# Nanobody design against 50S ribosomal protein L20

The target was 50S ribosomal protein L20 from the Microgenomates group.

Target sequence: MTKHRLVKAASEATLHAGQYAYAGRKLRKRQLRSLWITRLNIALRQAGMTYSTFINRLKVANITINRKILAEMAVNDSNSFKAIIDKVK

Starting nanobody (both chains numbered sequentially, without an antibody scheme): QVQLVESGGGLVQAGGSLRLSCAASGFTSRIILMAWYRQAPGKEREWVAAIIVSSGSTKYADSVKGRFTISRDNAKNTVYLQMNSLKPEDTAVYYCYVFSDNQYWGQGTQVTVSA

Predicted structure:
């Protein structure tokens, strides 16, 4: 039964591939978050505001827009995002 | 005066479907975002789905992707949540949310999913 040896070798390759895929997914997620924060900061800088100030002002204003939605607007609908920035300036 | 009128909640069996509606009226400023949130007993209110009005772009919480669909009737300022394949863990009060010149909440509609 050679399948047992193939499973072990495939398991080791799968472990390394799974390890690399996990690291790649983790790295890609971290890189995408950094890109979103950079884009958010550019739009906020134009309004004279830092990211941390923006988040604090949303909190103080009790505005509950989900962060995923904010990131979506920043990337794909800058006019809607600017309207939110203007609300909390 | 701004008004959010929710409807469509109720009791349904697991695997069933419900469609929530929220009619928005009295807005004098452009509506930017319409969304649904929910709050189960003993839990914090959580985001479910959103639609960005200008682009029509939609986003969903991971727990409802593939089962729930948010949509909007442009002519009536009405947002819908089509909920399919309902599970007992979807039991919650569902709140309509609108952001324009300010944020606005509906009073909530109860959704109960029995086993």
């Amino acid at each position: 039964m050679t399948k047992h040896r193939l499973v072990k070798a495939a398991s080791e390759a799968t472990l390394h591939a799974g390890q690399y895929a996990y690291a790649g997914r983790k790295l890609r997620k971290r890189q995408l978050r950094s890109l979103w924060i950079t884009r958010l900061n550019i739009a906020l800088r134009q309004a004279g505001m830092t990211y941390s100030t923006f988040i604090n002002r949303l909190k103080v204003a009790n505005i509950t827009i989900n962060r995923k939605i904010l990131a979506e607007m920043a990337v794909n609908d800058s006019n809607s995002f600017k309207a939110i920035i203007d609300k909390v300036k | 005066q701004v008004q959010l009128v929710e409807s469509g909640g109720g009791l349904v069996q697991a695997g069933g479907s419900l469609r929530l509606s929220c009619a928005a009226s009295g807005f004098t400023s452009r509506i930017i975002l319409m969304a649904w949130y929910r709050q189960a007993p003993g839990k914090e209110r959580e985001w479910v789905a959103a639609i960005i009005v200008s682009s029509g772009s939609t986003k969903y919480a991971d727990s409802v992707k593939g089962r729930f669909t948010i949509s909007r009737d442009n002519a009536k300022n009405t947002v819908y949540l089509q909920m399919n394949s309902l599970k007992p863990e979807d039991t919650a009060v569902y709140y309509c949310y609108v952001f324009s010149d300010n944020q606005y909440w509906g009073q909530g509609t109860q959704v109960t999913v029995s086993a």

Every structure here, and every gain, loss or tie in binding, was a computational estimate rather than a measurement.

## Variant 1

Glutamine in place of the binder's Arg30 (CDR1), with asparagine in place of Tyr97 (CDR3): a predicted impairment relative to the starting design, the first incumbent. Arg30 had only grazed the target, while Tyr97 had rested against target Ile65. Losing that aromatic surface may have mattered, but no reliable pose emerged, and the two changes could not be separated.

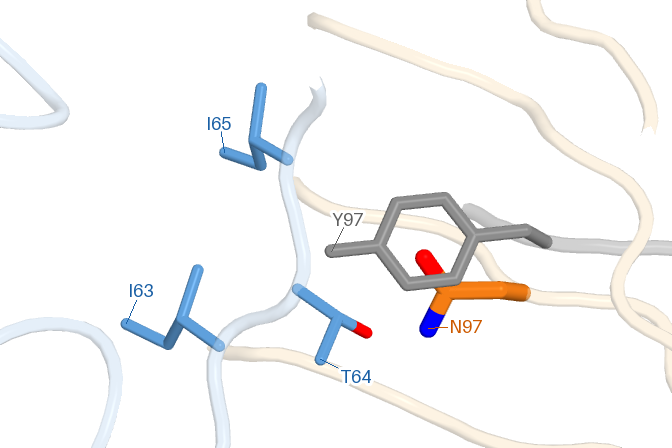
Asparagine in place of Tyr97 near target Ile63, Thr64 and Ile65, with the old side chain gray, the new one orange and target residues blue. Each close-up shows one of several predicted models, with close polar atoms joined by dashes; a bond that most other predictions lack is treated as absent in the text.

## Variant 2

The predicted consequence of isoleucine in place of Ser55 (CDR2) was strengthened binding. Serine had scarcely reached target Asp77, whereas isoleucine lay against both Asn76 and Asp77. Even polar residues offer carbon surface, which the larger side chain presumably covered. This variant became the incumbent.

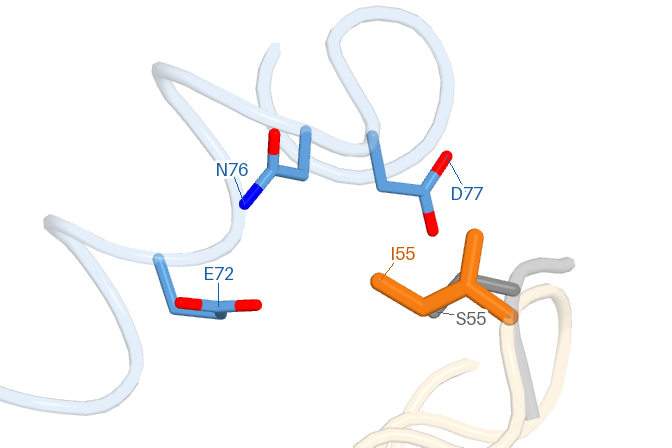
Isoleucine in place of Ser55, with target Glu72, Asn76 and Asp77.

## Variant 3

Valine in place of Ile55 gave a binder predicted to be looser than the incumbent. One carbon shorter, valine only brushed target Asn76 and Asp77, suggesting that this position needed reach as well as hydrophobicity. Ile55 stayed.

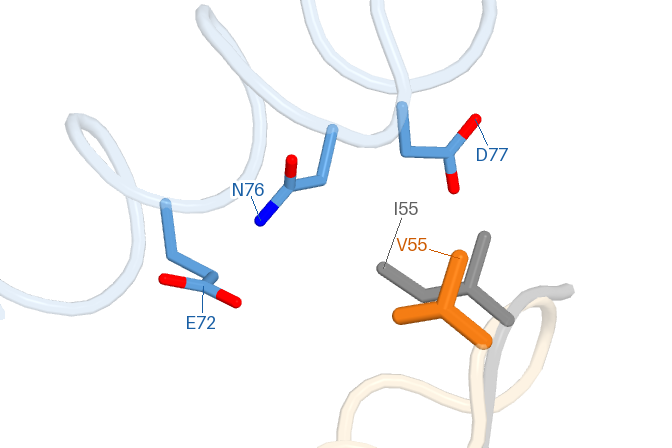
Valine in place of Ile55, with target Glu72, Asn76 and Asp77.

## Variant 4

Histidine in place of Arg30 probably left binding about as tight, according to the prediction. In the incumbent, arginine hydrogen-bonded to target Ser80; histidine made no lasting contact. That bond therefore seemed dispensable, although without a gain the change was not adopted.

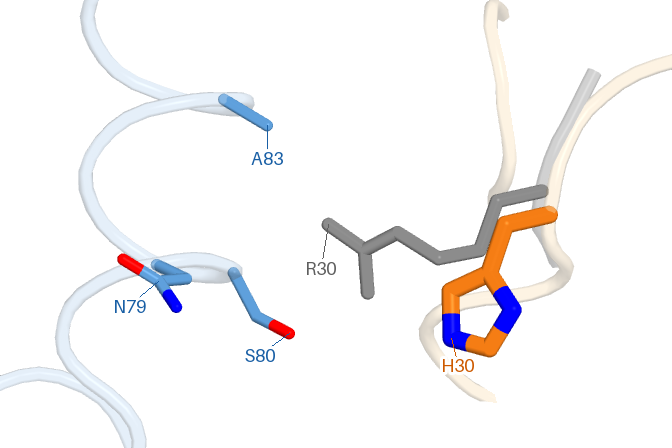
Histidine in place of Arg30, with target Asn79, Ser80 and Ala83.

## Variant 5

Incorporating threonine in place of Leu33 (CDR1) was predicted to boost affinity. Leucine had touched target Ile65, Ile69 and Met73, while threonine kept only Met73. Target Ile69 also exchanged binder Trp47 for Lys59 as a partner. A smaller residue may have let the surfaces settle together, though the contacts alone did not explain the gain. Thr33 was carried forward.

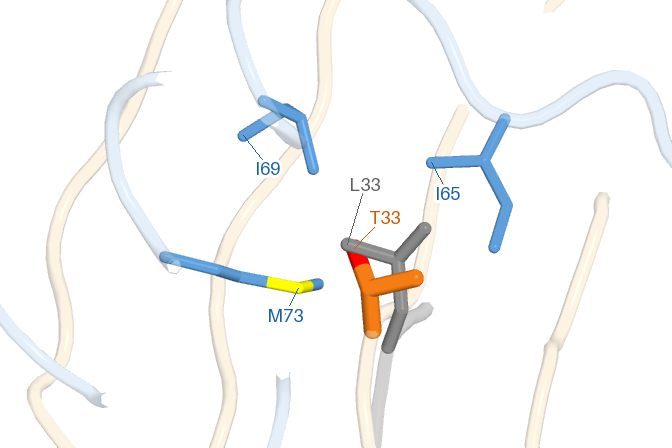
Threonine in place of Leu33, with target Ile65, Ile69 and Met73.

## Variant 6

With phenylalanine in place of Ile52 (CDR2) and arginine in place of Phe99 (CDR3), the target was predicted to be engaged far worse than by the incumbent. Ile52 had nestled among target Ile69, Glu72, Met73 and Asp77, and Phe99 against Ile63, Ile65 and Ile84. The variant had no dependable pose. Either a bulky ring at the first site or a charge among the isoleucines could have been responsible; both were discarded.

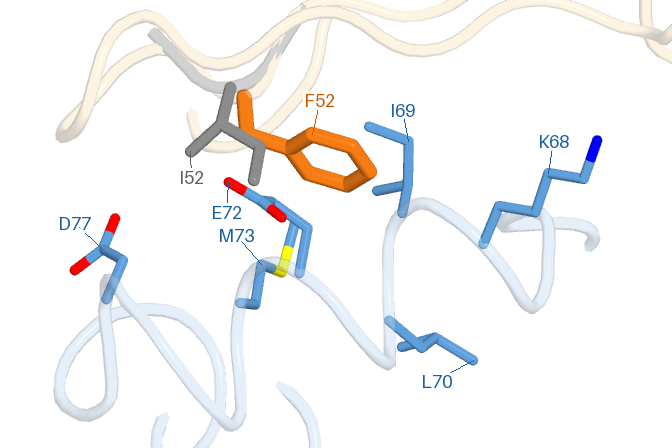
Phenylalanine in place of Ile52, overlaid on the earlier pose, with target Lys68, Ile69, Leu70, Glu72, Met73 and Asp77.

## Variant 7

Leucine in place of Lys59 (CDR2): a predicted impairment. Lysine had lain along target Lys68, Ile69 and Glu72, forming a salt bridge with the glutamate. Leucine still touched Ile69 and Glu72 but could not pair charges, and binder Asp62 lost its salt bridge to target Lys68. New contacts elsewhere apparently did not compensate, so Lys59 remained.

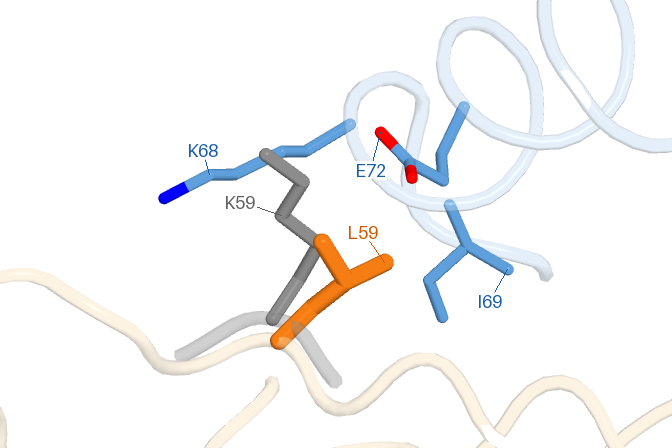
Leucine in place of Lys59, with target Lys68, Ile69 and Glu72.

## Variant 8

The computed consequence of isoleucine in place of Asp101 (CDR3) was essentially preserved binding. Both residues hydrogen-bonded to target Lys87 through their own backbone, which plausibly explained why such different side chains performed alike. The incumbent was kept.

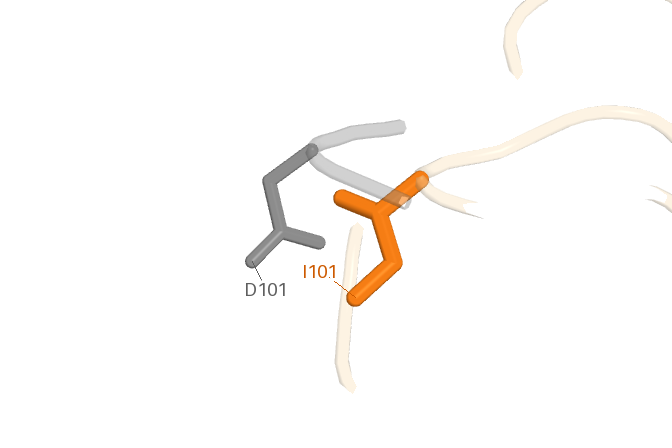
Isoleucine in place of Asp101, with no target residue near enough to draw.

## Variant 9

Leucine in place of Ile52 gave a binder predicted to be on par with the incumbent. It retained target Ile69, Glu72 and Met73, although both it and binder Ile55 lost touch with Asp77. An aliphatic residue of the same size seemed sufficient here, but Ile52 stayed.

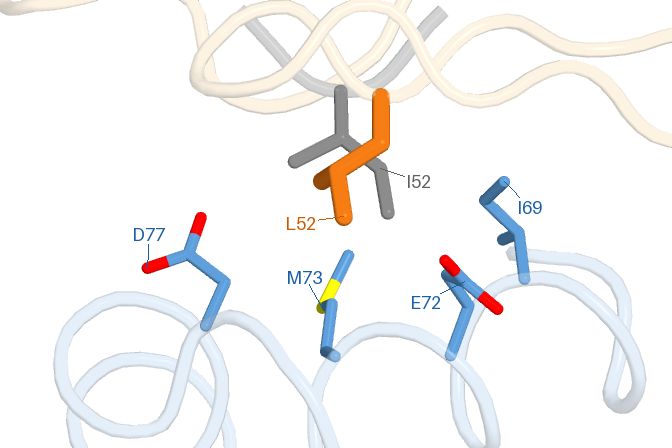
Leucine in place of Ile52, with target Ile69, Glu72, Met73 and Asp77.

## Variant 10

Threonine in place of Ser57 (CDR2) probably left affinity about where it was, as modelled. Threonine still touched target Glu72 but lacked serine's hydrogen bond to it. New hydrogen bonds from binder Tyr97 to the target Thr64 backbone and from binder Asn102 to target Lys87 may have offset the loss. Ser57 was retained.

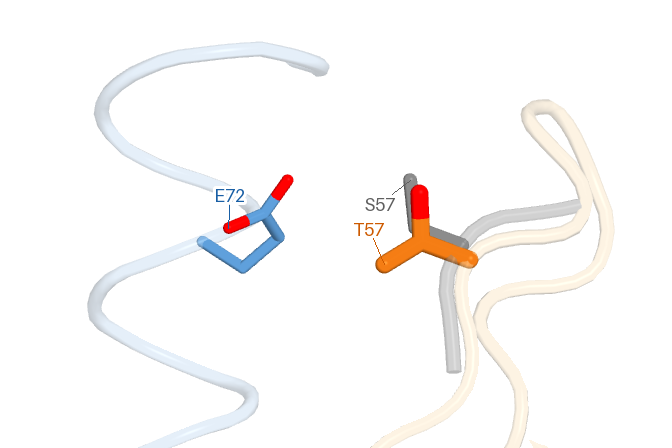
Threonine in place of Ser57, with target Glu72.

## Variant 11

Incorporating tryptophan in place of Phe99 was predicted to reduce affinity. The larger ring kept target Ile63, Ile65 and Ile84 and added Lys87. However, binder Thr33, Ile55 and Lys59 lost contact with target Met73, Asp77 and Lys68, respectively. The extra bulk may have nudged the rest of the binder away, and the change was dropped.

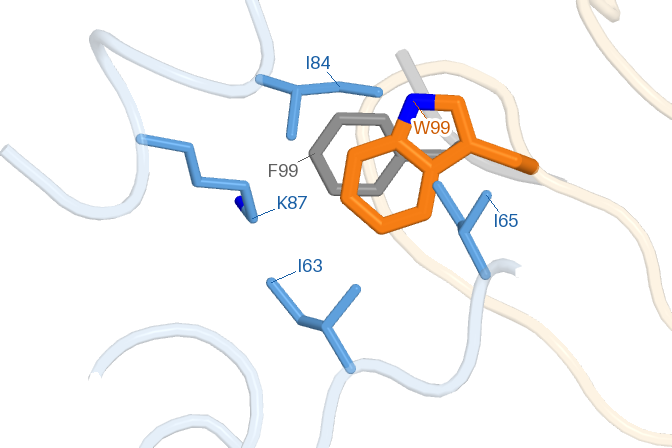
Tryptophan in place of Phe99, with target Ile63, Ile65, Ile84 and Lys87.

## Variant 12

With proline in place of Arg30 and serine in place of Ile55, predicted engagement was far worse than the incumbent's. Proline lost the hydrogen bond to target Ser80, and serine withdrew from Asn76, barely reaching Asp77. Reversing the gain of variant 2 probably contributed, and proline may also have constrained CDR1. Neither change was kept.

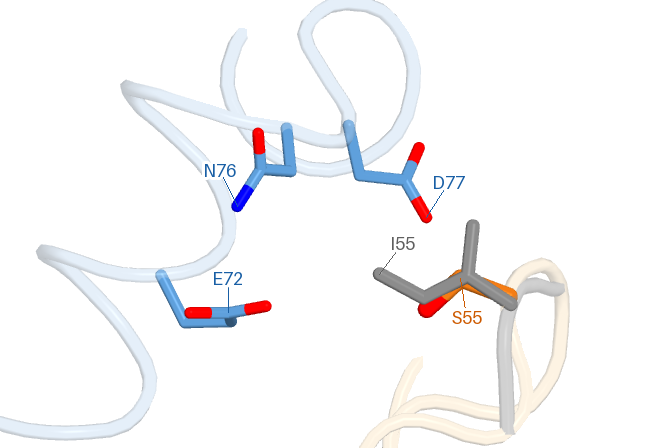
Serine in place of Ile55, with target Glu72, Asn76 and Asp77.

## Variant 13

Threonine in place of Ile32 (CDR1): a large predicted impairment. Isoleucine had leaned on target Met73, whereas threonine touched Ser80 instead. Binder Thr33 also lost Met73, Arg30 lost its bond to target Ser80, and Ile55 lost target Asp77. Ile32 thus appeared to be a hydrophobic support for its neighbours, and it stayed.

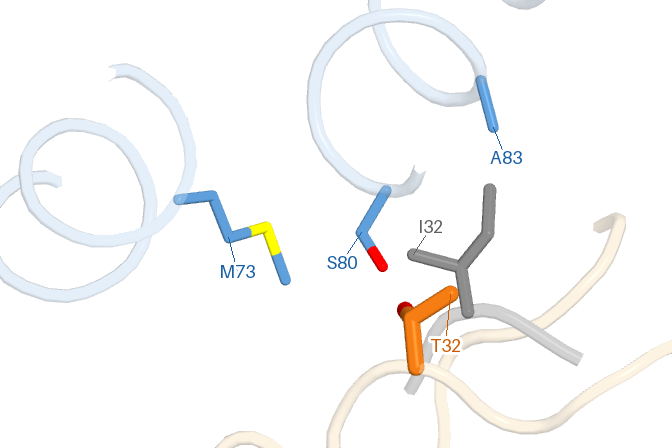
Threonine in place of Ile32, with target Met73, Ser80 and Ala83.

## Variant 14

The predicted consequence of leucine in place of Arg30, with tyrosine in place of Asn102 (CDR3), was weakened binding. Leucine gave up the bond to target Ser80. Asparagine had only skimmed target Lys87, while tyrosine hydrogen-bonded to the backbone of Ala61. Since histidine had shed the Ser80 bond harmlessly, these contacts did not explain the decline. The incumbent stood.

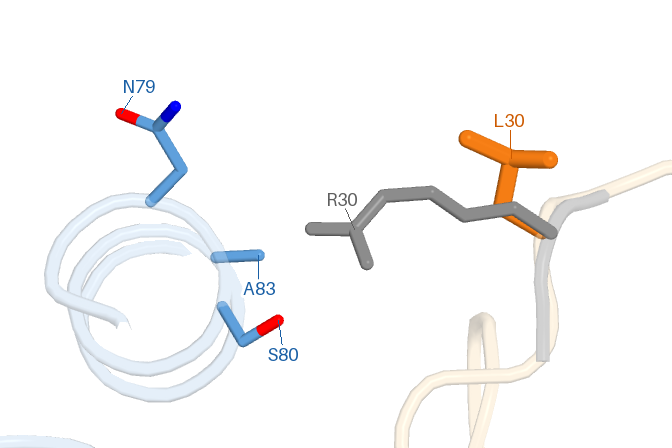
Leucine in place of Arg30, with target Asn79, Ser80 and Ala83.

## Variant 15

Tyrosine in place of Phe99, with serine in place of Gln103 (CDR3), gave a binder predicted to be tighter than the incumbent. Tyrosine preserved the ring contacts with target Ile63, Ile65 and Ile84. Serine kept glutamine's hydrogen bond to the target Asn62 backbone but relinquished Ile63 and the Thr64 backbone. Binder Tyr97 now bonded to that backbone, and Thr33 reached target Ile65. The pair may have seated CDR3 better, though neither change could be credited alone. Both were carried forward.

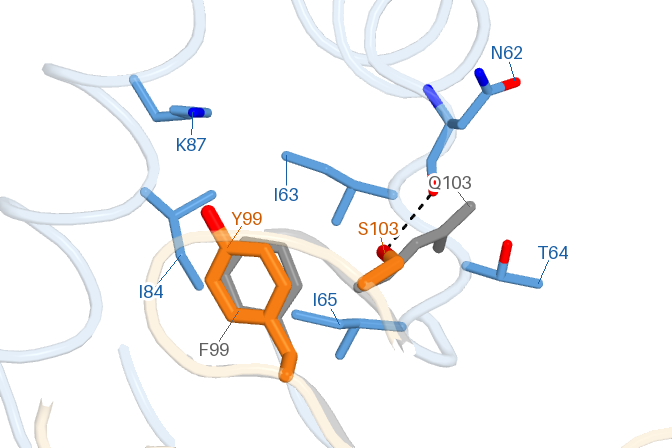
Tyrosine in place of Phe99 and serine in place of Gln103, with the old binder overlaid on the new pose beside target Asn62, Ile63, Thr64, Ile65, Ile84 and Lys87.

## Variant 16

Isoleucine in place of Ser57, with phenylalanine in place of Tyr99, probably left binding much looser, by the prediction. The binder adopted a different pose: position 57 moved from target Glu72 to Lys87, and position 99 left the isoleucine patch for Glu72, Met73 and Asp77. Phenylalanine had suited the usual pose before, casting suspicion on Ile57, but that change was never isolated. Both were rejected.

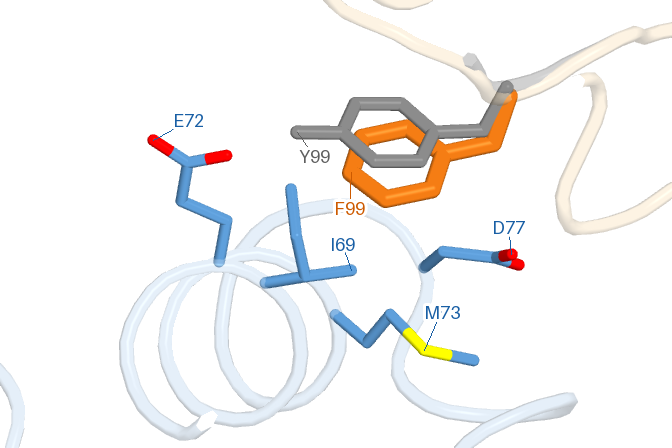
Phenylalanine in place of Tyr99, with the old binder overlaid on the new pose beside target Ile69, Glu72, Met73 and Asp77.

## Variant 17

Incorporating leucine in place of Lys59, now in the newer incumbent, was predicted to reduce affinity greatly. Leucine touched target Lys68 and Glu72, but the salt bridge to Glu72 vanished, as did binder Ser57's packing against that residue. The shared loss in both backgrounds pointed to the value of a positive charge here. Lys59 stayed.

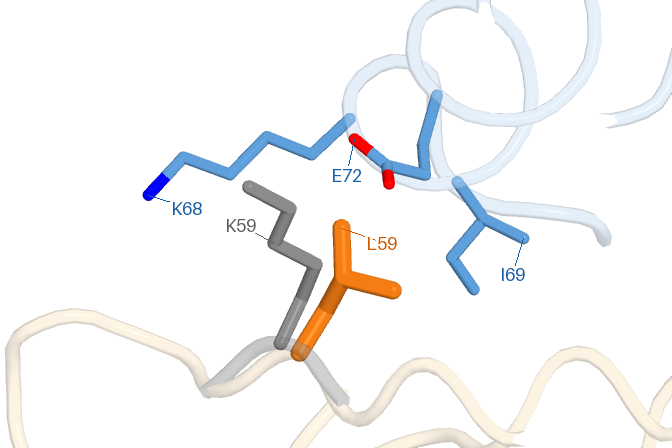
Leucine in place of Lys59, with target Lys68, Ile69 and Glu72.

## Variant 18

With valine in place of Ser103, the target was predicted to be engaged far worse than by the incumbent. Valine traded the hydrogen bond to the target Asn62 backbone for contact with Ile63, and binder framework residues Tyr37 and Trp105 stopped packing against target Thr64. This exposed loop backbone seemed to need a polar partner, so serine remained.

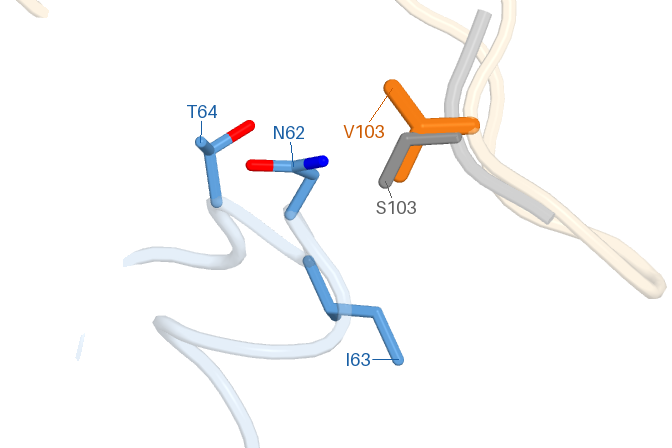
Valine in place of Ser103, with target Asn62, Ile63 and Thr64.

## Variant 19

Methionine in place of Ile52, with glutamate in place of Asp101: a predicted impairment. Glutamate preserved the backbone bond to target Lys87. Methionine kept target Glu72 and Met73 but lost Ile69 and Asp77, while binder Ile55 and Ser57 also lost packing. Given the earlier tolerance at position 101, flexible methionine was the likelier cause, though this was unproven. Neither change was adopted.

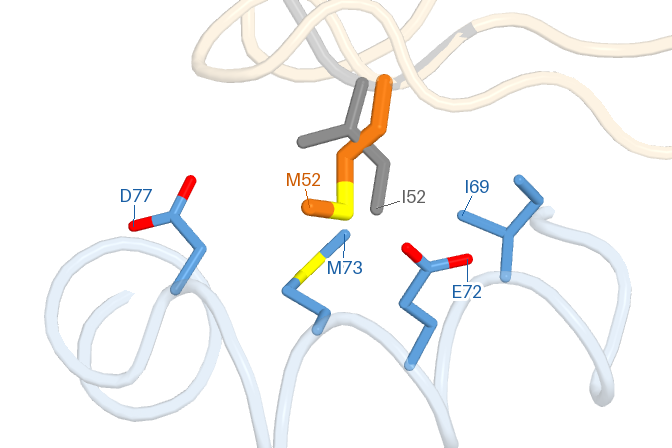
Methionine in place of Ile52, with target Ile69, Glu72, Met73 and Asp77.

## The resulting design

The best design was variant 15, carrying Thr33, Ile55, Tyr99 and Ser103. It was predicted to bind far better than the starting nanobody, with a confidently modelled interface.

Final sequence: QVQLVESGGGLVQAGGSLRLSCAASGFTSRIITMAWYRQAPGKEREWVAAIIVSIGSTKYADSVKGRFTISRDNAKNTVYLQMNSLKPEDTAVYYCYVYSDNSYWGQGTQVTVSA

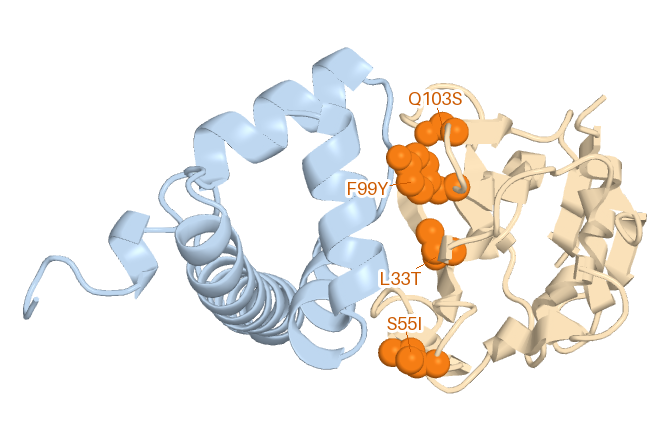
The whole final complex, with the target pale blue, the binder pale orange and side chains that differ from the start as orange spheres.

## What this target wanted from a binder

The predictions favored hydrophobic side chains of well-matched size. On the binder, these were isoleucine at 32 and the smaller threonine at 33 against target Met73, isoleucine or leucine at 52 against Ile69 and Met73, and isoleucine at 55 reaching Asn76 and Asp77. Target Ile63, Ile65 and Ile84 suited a single aromatic ring at binder position 99, with tyrosine in the best design.

They also favored specific polar partners: binder Lys59 and a small hydroxyl residue at 57 for target Glu72, and Ser103 for the target Asn62 backbone. Binder Tyr37 and Tyr97 bonded to the target Thr64 backbone, and Asp62 paired with target Lys68, although none was tested alone. Position 101 tolerated isoleucine, and position 30 tolerated histidine.

The changes to avoid, on these predictions, were shortening Ile55, making position 32 polar, enlarging 99 to tryptophan, and replacing Lys59 or Ser103 with a nonpolar residue.